# Changing a minibinder against OrgA/MxiK

The target is the type III secretion apparatus protein OrgA/MxiK from Gammaproteobacteria.

Target sequence: MNLTAKQFELFAGIMYDPLSYIHSSYPTLASTSDHSVWQKLANSKLINQYNLMTELDCPINSITEKIINYWHLLPRCALFLGYFYSRNSILLSENYYRLDKSLQAFLSLYPIVNINNDNQFQGVPPLTIGYHLLFHFISTISLALSQRFIFLFDIQMSQITLSDSPVLSHSLFLLVLNYAALTA

Starting binder sequence: SKKSWEEMTPAERRQERLARRLKRRIYARYQAAQASGSPGRNSTLYRLLRLHYVVKSDGELDAVERALN

The predicted pose of the binder on its target:
């Protein structure tokens, strides 16, 4: 699998420029410039503070390539997944019609697939469900990427623990990624 | 946030040219690693990426902190 030059720059940014995507809830050095020594210093401190792996610990294959290319869409994927796993309670409420059209379409595509169980996630916010599904999925692929994935969400998100999460399939991951990308 | 090429000083332009040159060399090393069947691991590649994006050493970090304080 060969990354293009543009995709390789995305990969390098994910690995070595976490400030470019870190959620605002994280305490970081104040940035005063786009290309200043401050940004390099702040990124170095984040890598050291969180003991981030500095080398990718997996091959760059078709799944890893998708994670790299759509890194900034992963929070949206988490939201779609969360609503998917909560859709039985969403469909019984007025909240379904308040969702955007692409999310409504995504939810309607999977009435046949029995992968949602309201008892597993009762009372858990959709974004929290999707975060943990994706975190577990990415953790099975790469520790380097899962360490950085947490930065895409509010710092409090990683402090919440879910018991007995279902495993996210590669096919569902690719489908949710496609829907998130089309509606971005 | 980012300056256009025309908005840069001569010193900023020199730094940008060096950064672009380094990026091309790093990408070429990645392509060579992929062609040789050694994908996903190359310690020299990751060291060059770190040098380009992050302060390389504690000495460089200390010098930067002193200059900024």
């Amino acid at each position: 699998m060969n990354l293009t030059a543009k995709q390789f720059e995305l990969f390098a940014g994910i690995m070595y420029d976490p400030l470019s995507y870190i959620h605002s809830s994280y305490p970081t050095l104040a940035s005063t410039s786009d290309h200043s020594v401050w940004q390099k210093l702040a990124n170095s401190k984040l890598i050291n503070q969180y003991n981030l792996m500095t080398e990718l610990d997996c091959p760059i294959n078709s799944i890893t390539e998708k994670i790299i290319n759509y890194w900034h869409l992963l929070p949206r994927c988490a939201l779609f997944l969360g609503y998917f796993y909560s859709r039985n309670s969403i469909l019984l409420s007025e909240n379904y019609y308040r969702l955007d059209k692409s999310l409504q379409a995504f939810l309607s595509l999977y009435p046949i697939v029995n992968i949602n169980n309201d008892n597993q996630f009762q009372g858990v916010p959709p974004l929290t469900i999707g975060y943990h599904l994706l975190f577990h999925f990415i953790s099975t692929i790469s520790l380097a990427l899962s360490q950085r994935f947490i930065f895409l969400f509010d710092i409090q998100m990683s402090q919440i623990t879910l018991s007995d999460s279902p495993v996210l399939s590669h096919s569902l991951f690719l489908l949710v990624l496609n829907y998130a990308a089309l509606t971005a | 946030s980012k300056k256009s090429w025309e908005e840069m000083t001569p010193a900023e332009r020199r730094q940008e040219r060096l950064a672009r040159r380094l990026k091309r060399r790093i990408y070429a090393r990645y392509q060579a690693a992929q062609a040789s069947g050694s994908p996903g691991r190359n310690s020299t590649l990751y060291r060059l990426l770190r040098l380009h994006y992050v302060v390389k050493s504690d000495g460089e970090l200390d010098a930067v902190e002193r200059a900024l304080n």

None of these binders was made or assayed, so every structure and outcome below is a computed prediction.

## Y46W

Y46W, in the binder's second helix, leaves predicted binding about where it is in the starting design. Binder Tyr46 rests against target Phe11, Glu55 and Leu56. Tryptophan keeps those neighbours and also reaches target Tyr16. Elsewhere, binder Lys23 settles against target Glu9, while binder Val54 loses touch with Tyr16.

The site seems to have room for a larger aromatic ring without rewarding it. The starting design remains the current lead.

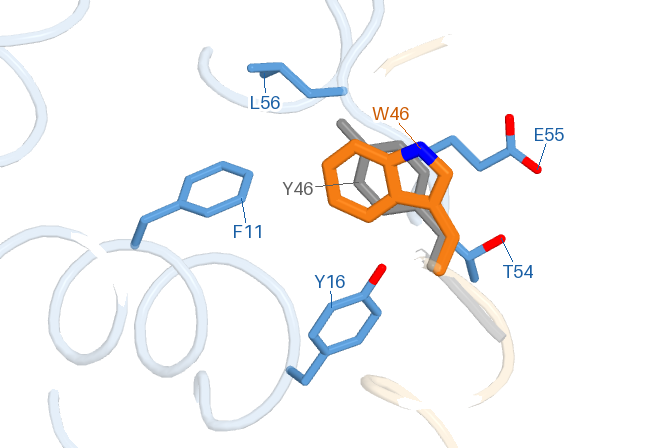
Y46W beside target Phe11, Tyr16, Glu55 and Leu56, with the old side chain in gray, the new one in orange and target residues in blue. Throughout, dashed lines are the polar contacts of just the one model drawn; a bond that most other predictions lack is treated as absent in the text.

## K23F

K23F, in the first helix, is predicted to boost binding. Binder Lys23 forms a salt bridge with target Glu9, whereas phenylalanine lies against target Phe8, Glu9 and Ala12. The mutant also gives up a backbone hydrogen bond between binder His52 and target Lys40, and the contact of binder Val54 with target Tyr16.

A salt bridge does not always repay the cost of drawing charged groups out of water, and this partly nonpolar patch may suit an uncharged side chain better. K23F is carried forward in the current lead.

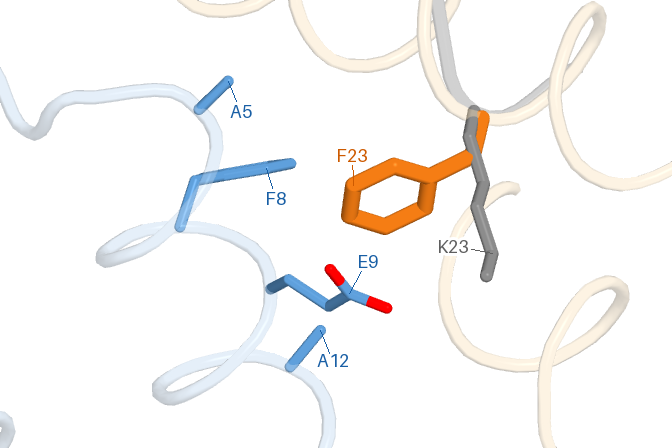
K23F with target Ala5, Phe8, Glu9 and Ala12.

## F23Y/Y53L

With F23Y/Y53L, the modelled interface deteriorates. Binder Tyr23 hydrogen-bonds to the backbone of target Ala5 and Glu9, but lacks the contact that phenylalanine makes with target Ala12. In the second helix, binder Leu53 stays against target Ala12 and Tyr16, loses tyrosine's contact with Asp17 and gains a backbone hydrogen bond to Lys40.

Added hydrogen bonds are no guarantee of progress, since they often just replace bonds to water. Either change could be responsible here, and neither is kept.

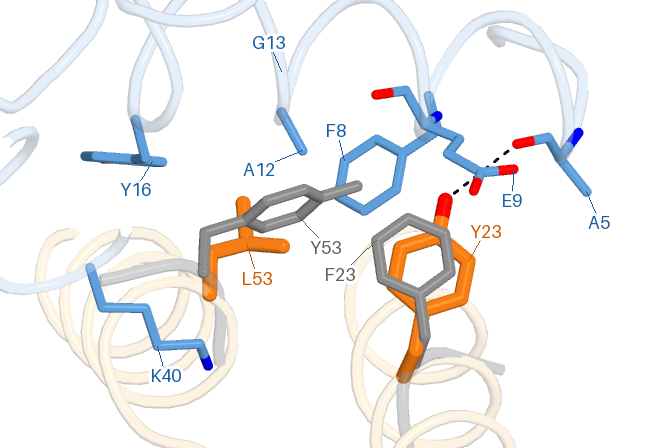
F23Y/Y53L among target Ala5, Phe8, Glu9, Ala12, Tyr16 and Lys40.

## F23Y/Y46F

The F23Y/Y46F mutant is less likely to bind than the current lead, by the model. Binder Tyr23 again trades contact with target Ala12 for hydrogen bonds to the target backbone. Binder Phe46 retains tyrosine's contacts with target Phe11, Glu55 and Leu56, while binder Gln34 parts from target Asn2.

F23Y is shared with the previous mutant, which casts suspicion on its added hydroxyl, although it is never tested alone. Both changes are dropped.

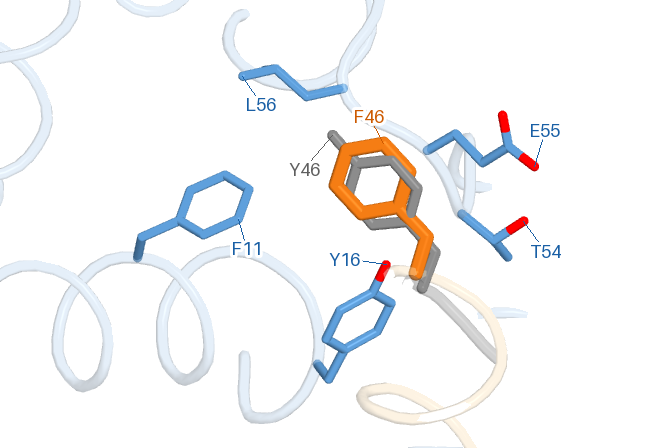
Y46F near target Phe11, Tyr16, Glu55 and Leu56.

## F23W

F23W is predicted to diminish binding sharply. Binder Phe23 fits against target Phe8, Glu9 and Ala12, but with tryptophan the model cannot place the binder reliably, so there are no new contacts to interpret.

The double ring may be too bulky to sit against this target helix. Notice that the same amino acid is tolerated at binder position 46: the effect of size depends on the surroundings. The current lead keeps Phe23.

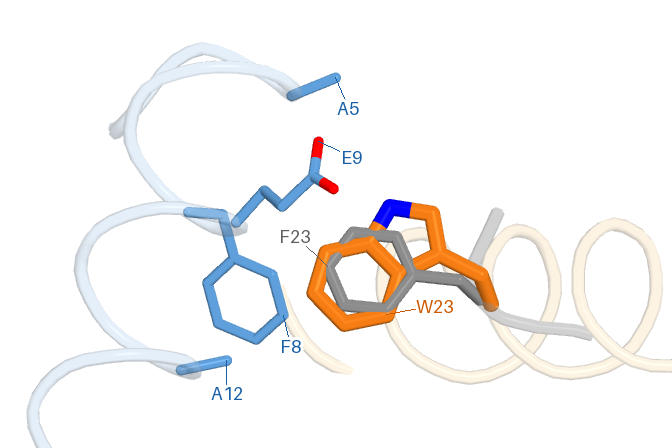
F23W alongside target Ala5, Phe8, Glu9 and Ala12.

## F23W/R50A

By the model, F23W/R50A is far less likely to bind. In the current lead, binder Phe23 meets target Phe8, Glu9 and Ala12, and binder Arg50, in the second helix, leans on target Tyr16 and Thr54. The mutant yields no trustworthy arrangement of the two chains.

Because F23W does this by itself, the pair says little about the value of Arg50. Neither change is retained.

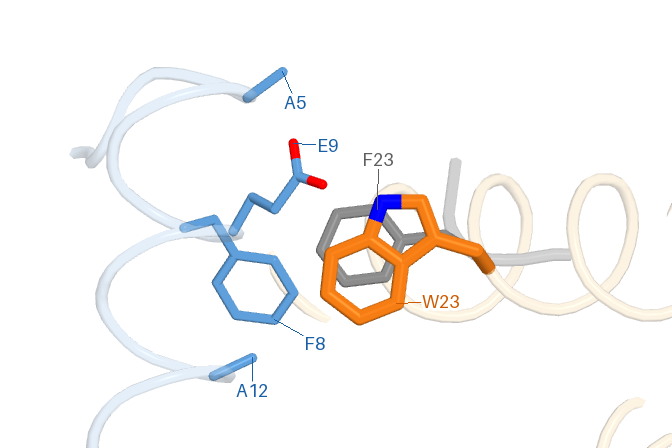
The F23W change with target Ala5, Phe8, Glu9 and Ala12.

## V55A/K56A

The modelled interface improves greatly with V55A/K56A, in the loop after the second helix. Binder Ala55 preserves valine's backbone hydrogen bond to target Lys40. Binder Lys56 lies against that same Lys40, whereas Ala56 touches target Val37.

One plausible reading is that the mutant relieves repulsion between neighbouring positive charges and offers a small nonpolar contact in its place. Trimming the valine could also help the loop settle, so the credit belongs to the pair. Both changes join K23F in the current lead.

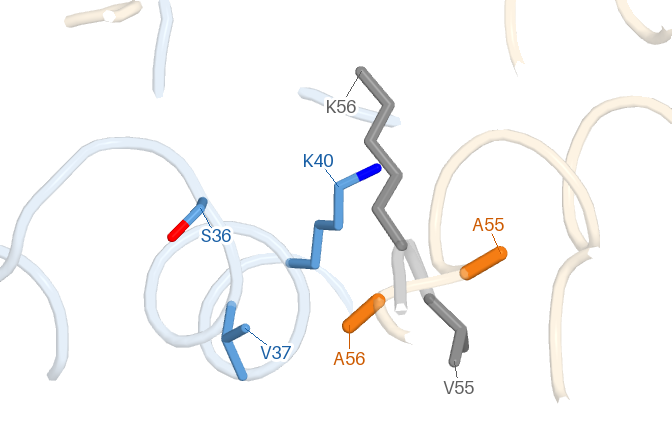
V55A/K56A next to target Ser36, Val37 and Lys40.

## K2E/I26V

K2E/I26V makes the modelled interface deteriorate severely. Binder position 2, in the N-terminal loop, has no lasting contact with the target as either lysine or glutamate. In the first helix, binder Val26 still meets target Phe8, as Ile26 does.

The contacts therefore do not explain the drop. Valine is one carbon smaller and may fit the ring less snugly, but an effect of the charge reversal cannot be excluded. The current lead stands.

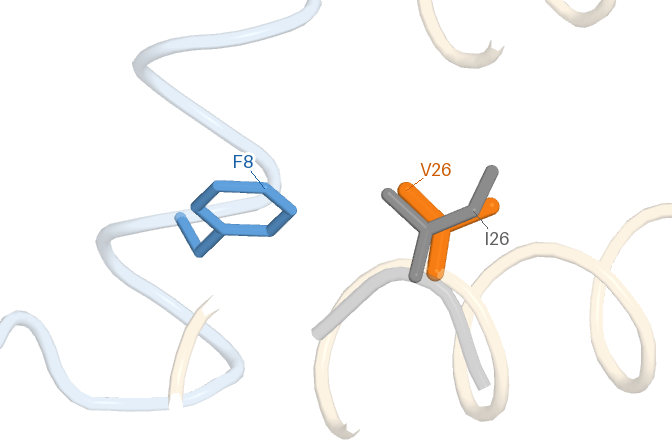
I26V facing target Phe8.

## Y46I

Y46I leaves the binder much less likely to bind, by the model. Binder Tyr46 spans target Phe11, Glu55 and Leu56 and, in the current lead, has a backbone hydrogen bond to target Tyr16. Isoleucine holds on to Glu55 alone.

Since tryptophan is tolerated here and phenylalanine preserves the packing, the position appears to need the reach and flat face of an aromatic ring. A shorter, branched hydrophobic side chain offers neither. Tyr46 stays.

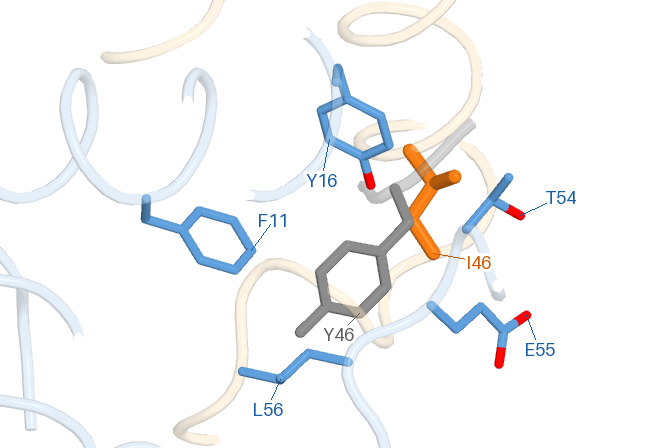
Y46I with target Phe11, Tyr16, Glu55 and Leu56.

## V54A

V54A, at the end of the second helix, improves the modelled interface. Binder position 54 only grazes target Lys40 and Ser44, whether it holds valine or alanine. The differences appear farther away, where binder Phe23 picks up contact with target Ala12 and binder Leu45 with target Phe8.

The benefit may be indirect. Alanine suits a helix better than valine, which branches close to the backbone, and could let the binder seat itself differently. V54A enters the current lead.

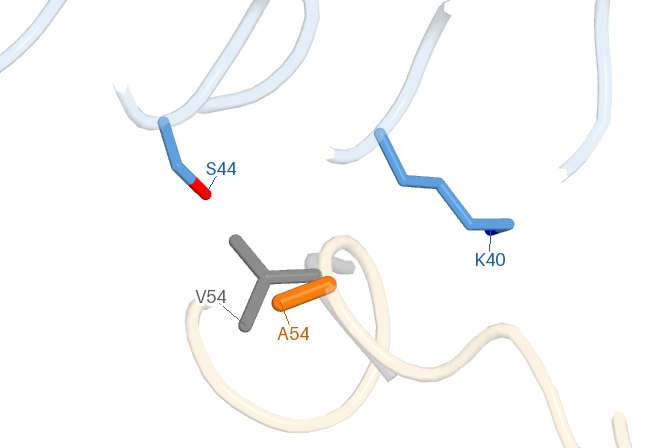
V54A near target Lys40 and Ser44.

## N42M/L45V

Together, the second-helix changes N42M/L45V are predicted to boost binding. Neither asparagine nor methionine at binder position 42 engages the target consistently, and binder Val45 touches target Phe8 just as leucine does. Elsewhere, binder Gln34 gains a hydrogen bond to the backbone of target Ile60 and binder Leu49 reaches target Phe11, while binder Phe23 loses target Ala12.

This suggests a small readjustment across the interface, which cannot be assigned to either change alone. Both are carried forward.

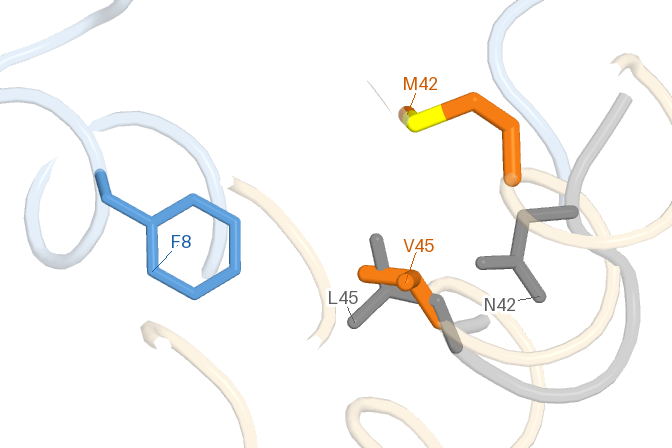
N42M/L45V shown with target Phe8.

## F23I

F23I makes little difference to predicted binding. Binder Ile23 keeps phenylalanine's contact with target Glu9 but not with Phe8, and binder Gln34 loses its hydrogen bond to target Ile60.

An aromatic ring thus seems dispensable at position 23, at least in this background. The earlier gain from K23F may owe as much to removing lysine as to adding phenylalanine. The current lead is unchanged.

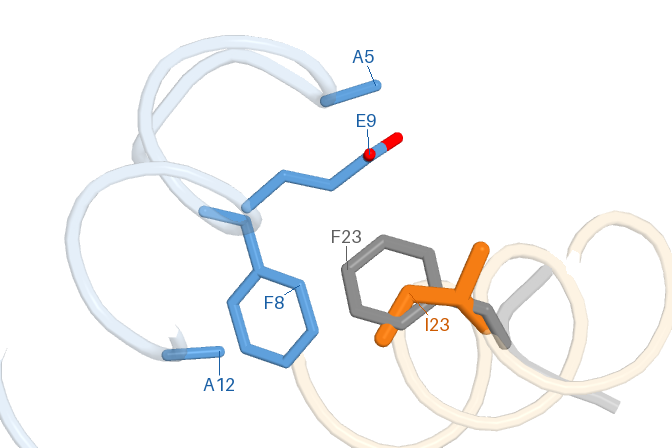
F23I beside target Ala5, Phe8, Glu9 and Ala12.

## F23A/Y53E

The F23A/Y53E mutant is about as likely to bind as the current lead, by the model. Binder Ala23 gives up target Phe8 and Glu9 and finds no stable partner. Binder Glu53 loses tyrosine's contact with target Asp17, but keeps those with Ala12 and Tyr16, along with the backbone hydrogen bond to Lys40.

Glutamate's methylene groups may supply some of the packing that the ring provides. Both positions look tolerant of these changes, although opposing effects could be cancelling. Neither is adopted.

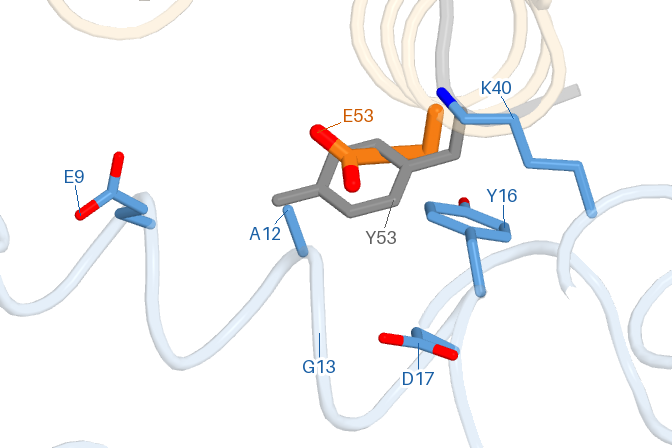
Y53E among target Ala12, Tyr16, Asp17 and Lys40.

## L49S

The modelled interface holds roughly level with L49S, in the second helix. Binder Leu49 touches target Phe8, Phe11, Ala12 and Tyr16, while the small, polar serine reaches only Tyr16. Binder Phe23 gains a contact with target Ala5.

Losing so much nonpolar packing would normally be costly, and the contacts do not show why it is tolerated. A well-connected residue is not necessarily an essential one. The current lead retains Leu49.

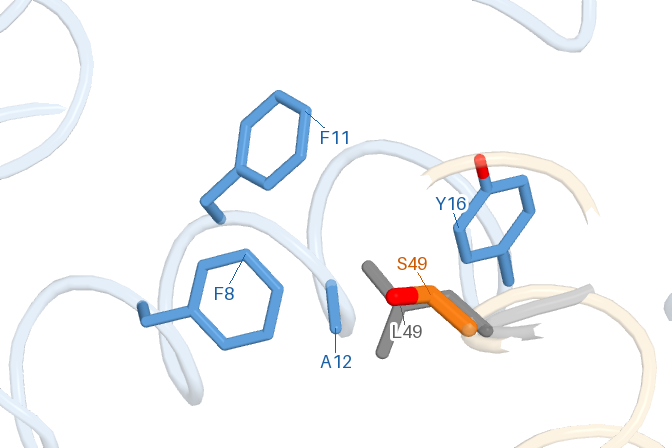
L49S with target Phe8, Phe11, Ala12 and Tyr16.

## I26N

I26N is predicted to diminish binding greatly. Binder Ile26 sits against target Phe8, whereas asparagine hardly reaches it. Binder Gln34 also loses its hydrogen bond to target Ile60, and binder Leu49 separates from target Phe11.

This single change isolates the importance of position 26. A polar amide is probably a poor substitute for hydrocarbon beside the ring, and the result makes I26V the likelier cause of the drop with K2E/I26V. Ile26 is kept.

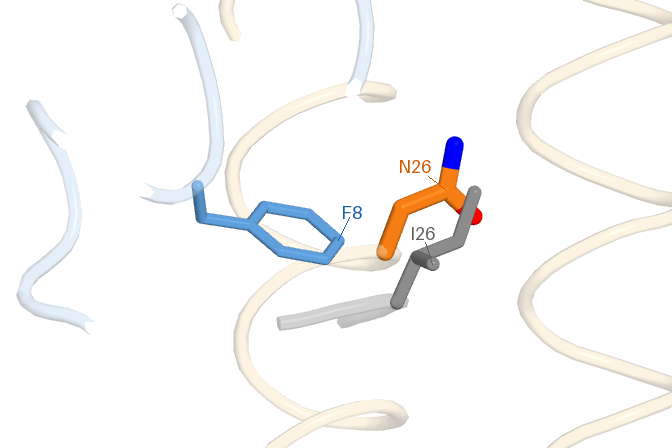
I26N opposite target Phe8.

## Y30Q/Q31Y

With Y30Q/Q31Y, in the first helix, the design is far less likely to bind, by the model. Binder Tyr30 hydrogen-bonds to the backbone of target Leu3 and nestles against Leu3 and Phe8, while binder Gln31 merely brushes target Asn2. The mutant's position on the target is too uncertain to assign contacts.

Losing Tyr30's combination of ring and hydroxyl is the more obvious explanation, but Tyr31 could contribute. Both changes are set aside.

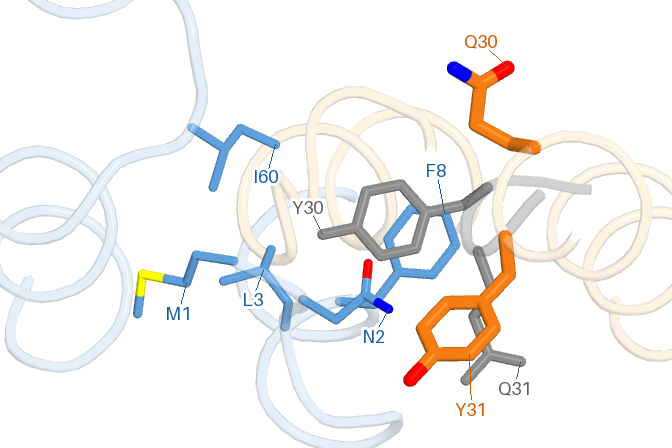
Y30Q/Q31Y laid onto the earlier design's pose, with target Met1, Asn2, Leu3, Phe8 and Ile60.

## K2M

K2M leaves predicted binding essentially unchanged. Neither lysine nor methionine at this N-terminal binder position makes a persistent contact with the target. The positive charge seems unnecessary, which again points toward I26V in the earlier pair, though methionine does not test the effect of a negative charge. The change is not carried forward.

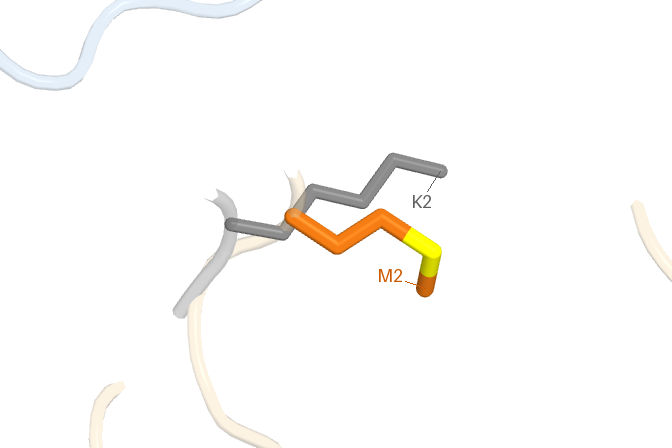
K2M, with no target residue close enough to be drawn.

## K23F/N42M/L45V/V54A/V55A/K56A

The best design overall carries K23F/N42M/L45V/V54A/V55A/K56A. By the model, it is far more likely to bind than the starting design, and its interface is predicted with confidence.

Final binder sequence: SKKSWEEMTPAERRQERLARRLFRRIYARYQAAQASGSPGRMSTVYRLLRLHYAAASDGELDAVERALN

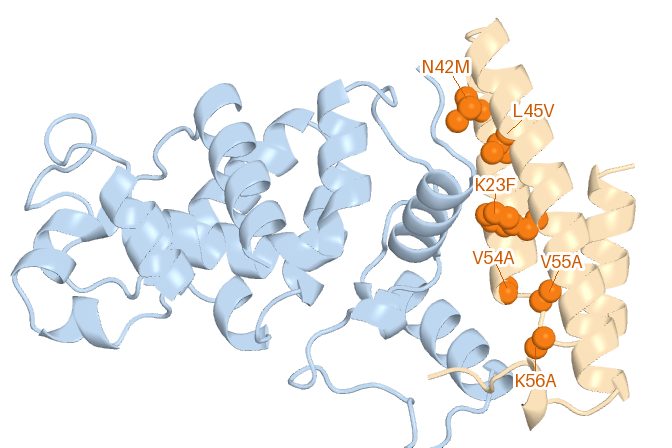
The whole final complex, with the target in pale blue, the binder in pale orange and side chains that differ from the start as orange spheres.

## What this target wants from a binder

The predictions favor nonpolar coverage of target Phe8 by the binder's first helix, with isoleucine at position 26 and probably tyrosine at 30. Binder Tyr27, Tyr30 and Gln34 also hydrogen-bond to the target's N-terminal backbone, though positions 27 and 34 are never varied. On the second helix, the model favors an aromatic ring at position 46 that spans target Phe11, Glu55 and Leu56.

Near target Val37 and Lys40, the predictions favor small, uncharged residues at binder positions 54 to 56. Binder Met42 and Val45 help as a pair. Position 23 accepts phenylalanine or a smaller nonpolar side chain, and positions 49 and 53 appear more forgiving than their contacts suggest.

The predictions argue against tryptophan, lysine and probably tyrosine at binder position 23, a polar or possibly just shorter side chain at 26, and isoleucine in place of the ring at 46. They also suggest caution about replacing binder Tyr30 or placing a positive charge beside target Lys40.